# A helical minibinder against a BrnT family toxin

The starting design is a 90-residue minibinder that rests helices 1, 2 and 4 against a bacterial BrnT family toxin. All structures and binding effects described here are computed rather than measured.

Target sequence: MFEWDSKKADSNEAKHGVSFEEASRAFFDPGGLDGEDLAHSLKEERRYRLAQSVAGNLLVIVYTIRSRGHEKTIRLISARPANHKEKTRYQDAED

Starting design: MSEREQVLLEYFRLRASEETGQLSPDIFAILKEEFRRQAGVVSQADLDELNREFAEFRRELAGKKPRSRKAVKAIQRRWFRKFLRRLRRQ

In silico complex, binder last:
């Protein structure tokens, strides 16, 4: 299950041109790369994903995994198009 | 692309991720549950056809033994497009 704040999704789309609906589909990318920001370890709940949506757009997605009893959800925080270095990182991991 | 087509393509991609072992167990579990919620828009016949296509994809991987993620993704992309074209003719 995916969840997000609707006002944050609207502002993110206005700013970056990326809907959270599209961003959620990038989690199905088998080649997606996940990481943690160790420089912000005080909030280790945040992860990032570098992955292609079904439309083929390469995105950088900030998310967290939330637990509610035995169920887990992916909470989307932000999403934007990948920059040049991130595109190169994605391509290098494919090789 | 229709909701049915999107759900089937996402399921194919999920199965591909399971085969390669590249998705964390937490994320994989969430995506399986997401598919289960959306499964009502697809038929058993759709799933049977997808599973037949996926079996052929697996056989090609086993036969060619690709050595890079790029080579694996190229094969996956070809099978995704083949499945999508067949689905749209039905």
């Amino acid at each position: 299950m995916f969840e997000w704040d609707s006002k944050k999704a609207d502002s993110n789309e206005a700013k970056h041109g990326v809907s959270f609906e599209e961003a959620s589909r990038a989690f199905f990318d088998p080649g997606g790369l996940d990481g943690e920001d160790l420089a912000h370890s005080l909030k280790e709940e945040r992860r990032y994903r570098l992955a292609q949506s079904v439309a083929g757009n390469l995105l950088v997605i900030v998310y967290t995994i939330r637990s509610r009893g035995h169920e887990k959800t992916i909470r989307l925080i932000s999403a934007r198009p990948a920059n040049h270095k991130e595109k190169t990182r994605y391509q290098d991991a494919e090789d | 692309m229709s909701e049915r087509e999107q759900v089937l393509l996402e399921y194919f991609r999920l199965r591909a991720s399971e085969e390669t072992g590249q998705l964390s167990p937490d994320i994989f579990a969430i995506l399986k549950e997401e598919f289960r919620r959306q499964a009502g828009v697809v038929s058993q016949a759709d799933l049977d056809e997808l599973n037949r296509e996926f079996a052929e994809f697996r056989r090609e991987l086993a036969g060619k033994k690709p050595r890079s993620r790029k080579a694996v993704k190229a094969i996956q992309r070809r099978w995704f497009r083949k499945f999508l074209r067949r689905l749209r003719r039905q």

On binder helix 1, E10 pairs with target R25, while R13 and S17 lie against target P30. Helix 2 sets I27, I30 and L31 on a largely hydrophobic surface that includes target F2, F27, F28, Y63 and I74. On helix 4, K73 forms salt bridges with target D29 and E94.

## The salt bridges and the hydrophobic surface

The first variant combines E10→N, Q38→Y, K70→A and K73→E. The bottom line is much poorer predicted binding, with no reliable placement on the target. N10 cannot keep the salt bridge to target R25, and E73 would face the like charges of target D29 and E94. Either could contribute, but neither is tested alone.

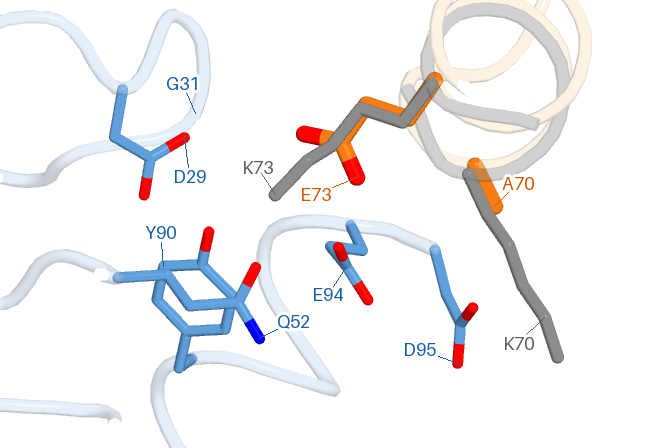
K73→E and K70→A, overlaid on the earlier pose near target D29, Y90 and E94, with old side chains gray, new ones orange and target residues blue. In every panel, a dashed line is a polar contact in that particular model; the discussion ignores those that don't recur across predictions.

With E10→L, Q22→P, I30→T and R37→Y, modelled binding appears greatly diminished, and no dependable pose emerges. Binder I30 normally nestles among target M1, I65 and I74, which probably suit a smaller, polar threonine less well. The binder's E10 charge is also removed again.

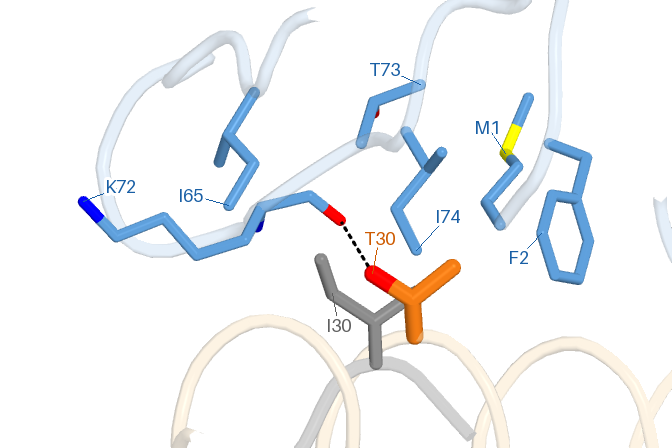
I30→T beside target M1, I65 and I74.

The expected effect of L31→W and Q38→Y on affinity is strongly detrimental, leaving the binding mode uncertain. Binder L31 fits against target F2, F27 and F28, where tryptophan may be too bulky. Q38 only grazes target R25, though a tyrosine there could share the blame.

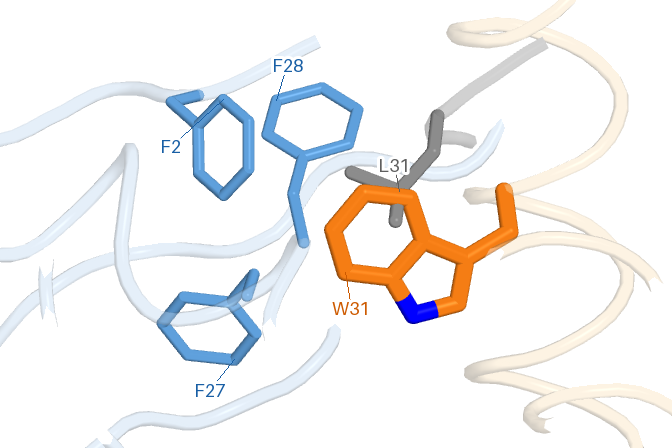
L31→W beside target F2, F27 and F28.

For Q44→R, the upshot is essentially unchanged predicted binding. Neither side chain at this helix 3 position keeps contact with the target, and the starting design remains the current lead.

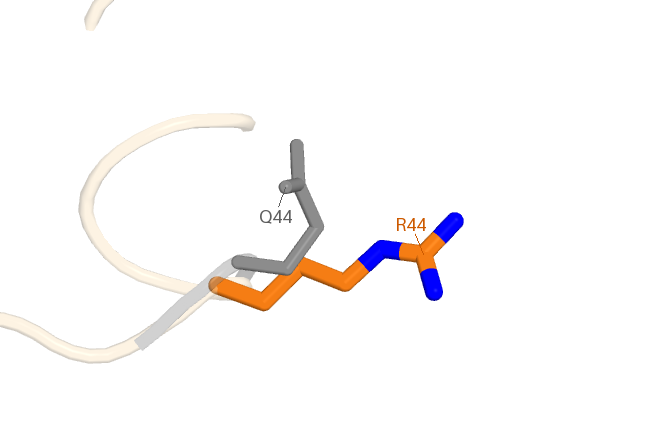
Q44→R, with no target residue close enough to draw.

In the presence of L14→V, I27→K, R37→F and Q38→L, computed binding falls sharply, and the complex has no trustworthy arrangement. In the current lead, I27 leans on target Y63. Partly burying a lysine charge there may be costly, although the other mutations cloud that reading.

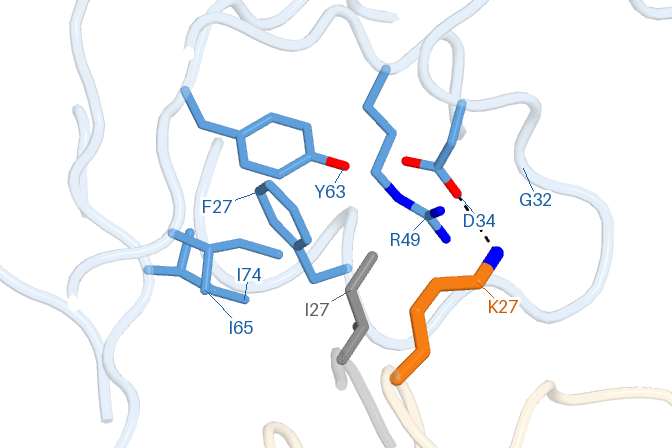
I27→K near target F27, R49 and Y63.

The predicted effect of R13→E with I27→P is severely detrimental, and the binder finds no clear placement. Proline could distort helix 2 where I27 met target Y63. Glutamate, replacing an arginine that lay on target P30, might be repelled by target D29.

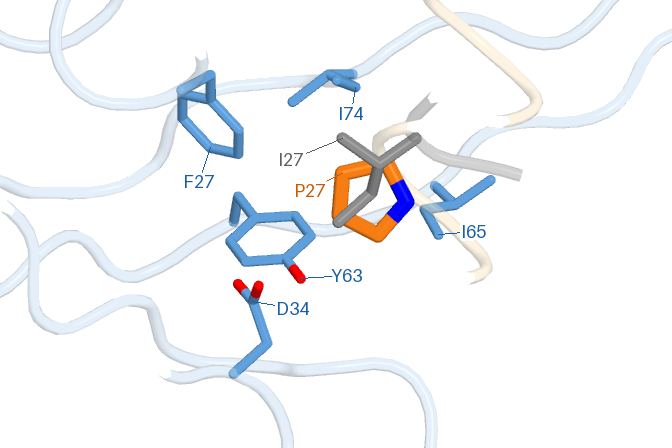
I27→P near target F27, Y63 and I65.

## Around target P30 and the C-terminal tail

The bottom line on R13→Q alone is improved predicted binding, and this variant becomes the current lead. Q13 keeps the contact with target P30 and adds target F28, suggesting that a shorter, neutral side chain fits better. Elsewhere, binder L9 meets target V54, binder S68 meets target D95, and binder K73 hydrogen-bonds to target Q52.

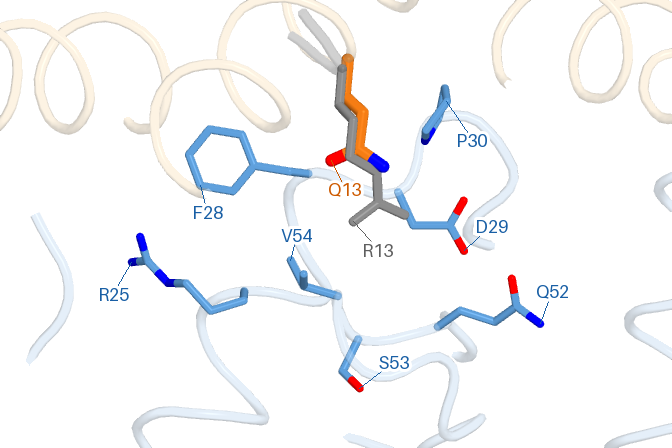
R13→Q beside target F28, D29 and P30.

With Q13→H and R69→F, modelled binding appears diminished. H13 retains its packing and adds a hydrogen bond to the backbone of target F28. However, F69 merely brushes target A93, whereas R69 hydrogen-bonded to the backbone of target A93 and E94. Binder K70 also loses its backbone bond to E94, so a loosened hold on the tail is a plausible cause.

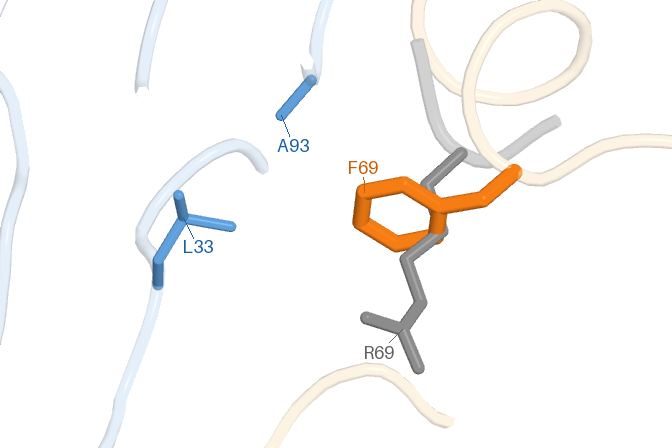
R69→F near target L33 and A93, with the old binder overlaid on the new pose.

From S68→T and Q76→A, no appreciable effect on affinity is expected. Threonine touches target D95 as serine did, and alanine gives up only a glancing contact with target P30. Neither mutation is kept.

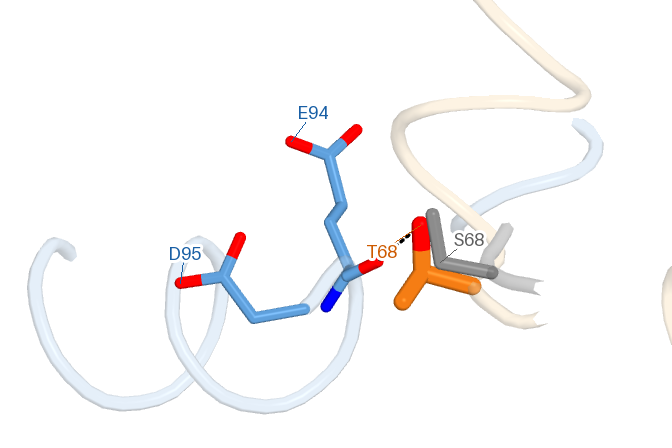
S68→T beside target E94 and D95.

## Helices 1 and 2 around target R25

For E10→W with D26→V, the result is far poorer predicted binding, without a credible pose. Both mutations remove salt bridges, from binder E10 to target R25 and from binder D26 to target K72. These acids probably help position the binder, though their contributions are not separated.

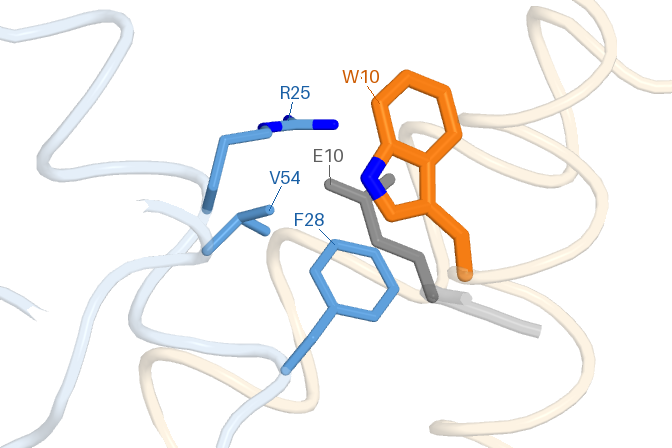
E10→W, overlaid on the earlier pose near target R25, F28 and V54.

With Y11→G and E34→D present, computed binding appears enhanced, and both enter the current lead. The shorter D34 still touches target F2 and pairs with target R25, while position 11 has no lasting contact before or after. Binder A16 gains contact with target P30, but binder E10 loses its packing on R25, and K73 its salt bridge to target D29. These shifts do not clearly explain the gain.

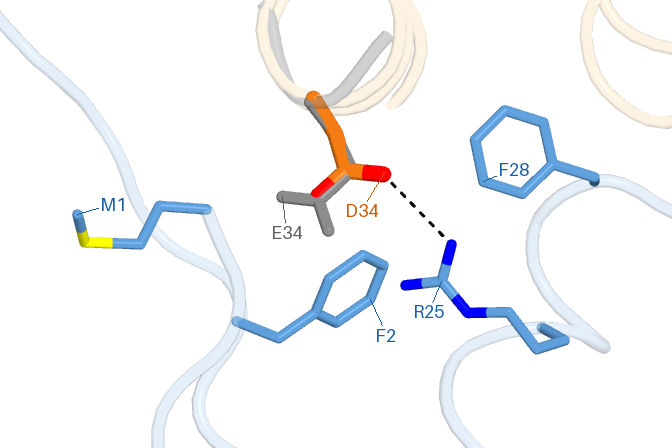
E34→D beside target F2, R25 and F28.

The expected effect of A39→K on affinity is detrimental. Neither residue at this helix 2 position steadily touches the target, so the contacts offer no explanation.

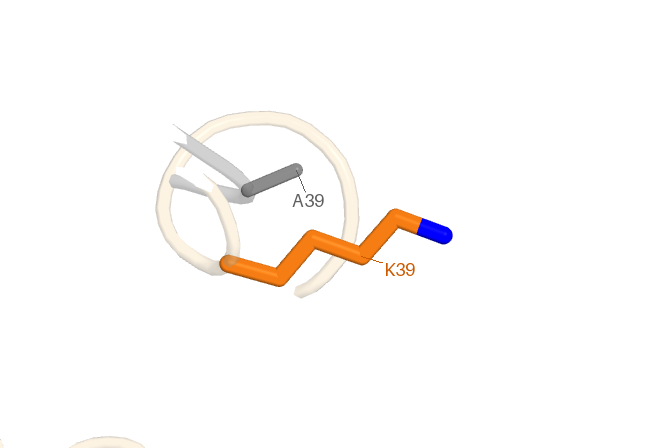
A39→K, with no target residue within drawing range.

## The aromatic surface and its rim

The bottom line on L9→E, I30→L, L31→W and R37→V is much poorer predicted binding, with no well-defined complex. The mutations put a charge where binder L9 met target V54, remove binder R37's salt bridge to target E71, and reshape helix 2's hydrophobic face. Crowding by W31 is again possible but unproven.

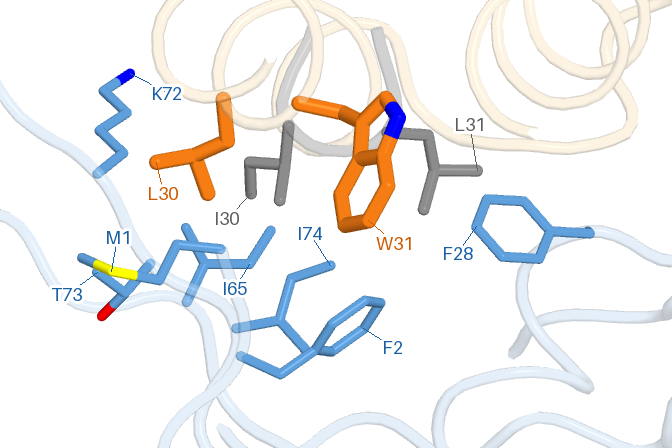
I30→L and L31→W near target F2, F28, I65 and I74.

With L23→I, I27→H, A62→R and Q76→V, modelled binding appears enhanced, and all are carried forward. H27 hydrogen-bonds to target Y63, which isoleucine could only lie against, while the other new residues make no steady target contact. Binder I30 gains a backbone hydrogen bond to target M1, although binder K70 loses its own to target E94. Histidine is an appealing explanation, but is not tested alone.

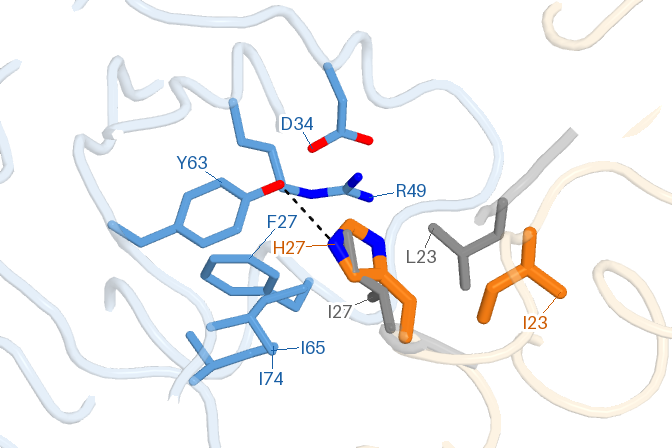
I27→H and L23→I near target D34, R49 and Y63.

The predicted effect of D26→Q, L31→Y, S68→N and K70→Y is strongly detrimental. Q26 trades the salt bridge with target K72 for a hydrogen bond. Y31 keeps the target phenylalanines and reaches target I74, N68 loses a faint touch on target D95, and Y70 rests on target A93 and E94 instead of bonding to the backbone of target Q91. The lost charge pair, or a hydroxyl in hydrophobic surroundings, may outweigh the added packing.

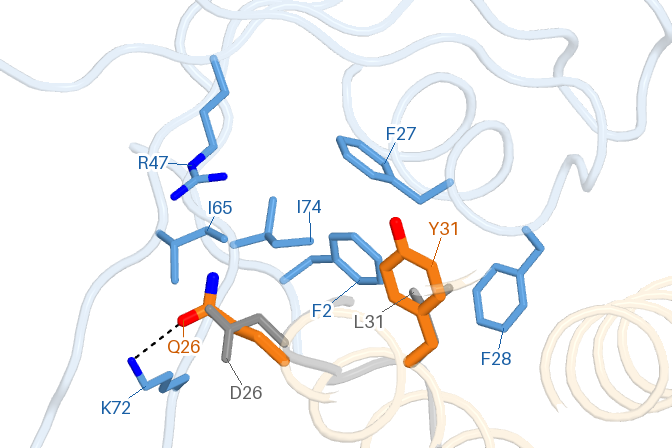
L31→Y and D26→Q near target F2, F27, F28 and K72.

## The tail and the binder's first interhelical loop

For K70→R, the upshot is about the same predicted binding, and the current lead stands. Arginine preserves both the positive charge and the hydrogen bond to the backbone of target Q91.

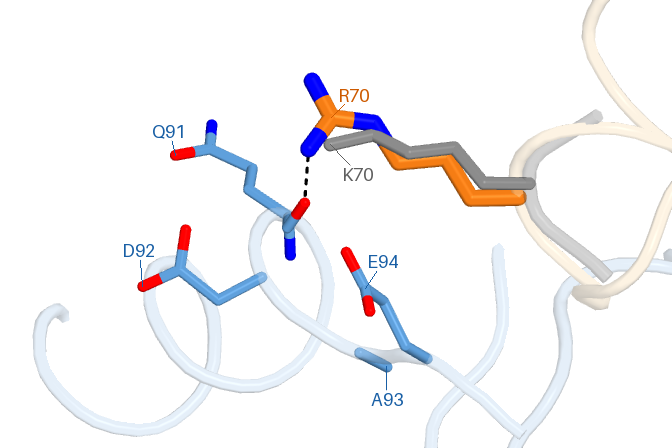
K70→R beside target Q91, A93 and E94.

In the presence of Q22→N and F54→L, computed binding appears enhanced, and both are kept. In the loop, N22 gives up a hydrogen bond to target D95 and only skims target P30, while position 54 on helix 3 stays off the interface. Binder H27 now settles against target F27 and Y63, and binder R69 hydrogen-bonds to the backbone of target G31, so the benefit may be indirect.

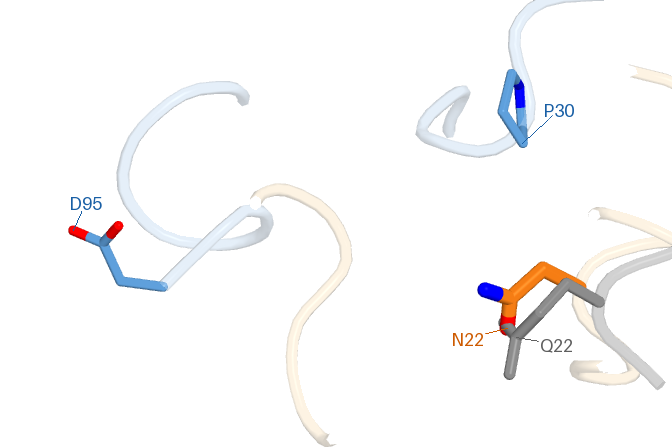
Q22→N near target P30 and D95.

## The whole interface

This last variant is the best overall, with predicted binding far better than the start and a confidently modelled interface. It carries Y11→G, R13→Q, Q22→N, L23→I, I27→H, E34→D, F54→L, A62→R and Q76→V.

Final design: MSEREQVLLEGFQLRASEETGNISPDHFAILKEDFRRQAGVVSQADLDELNRELAEFRRELRGKKPRSRKAVKAIVRRWFRKFLRRLRRQ

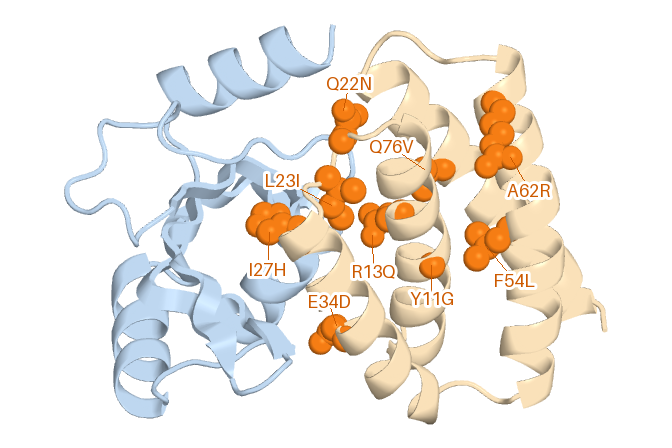
The final complex, with the target pale blue, the binder pale orange and side chains that differ from the start as orange spheres.

The predictions favor a binder with aliphatic I30 and L31 on the target's hydrophobic surface, bordered by acids: E10 and D34 for target R25, and D26 for target K72. They favor glutamine at binder position 13, against target F28 and P30, and accommodate histidine at 27, which both packs and hydrogen-bonds with target Y63. On helix 4, the favored designs hold the target's tail with R69 and a basic residue at 70, and point K73 toward target D29 and E94.

The predictions argue against removing or reversing those charges, large aromatics at binder position 31, threonine at 30, and lysine or proline at 27, although each of these warnings comes from combined mutations. Lysine at 39 is disfavored on its own, so even positions without steady target contact need care.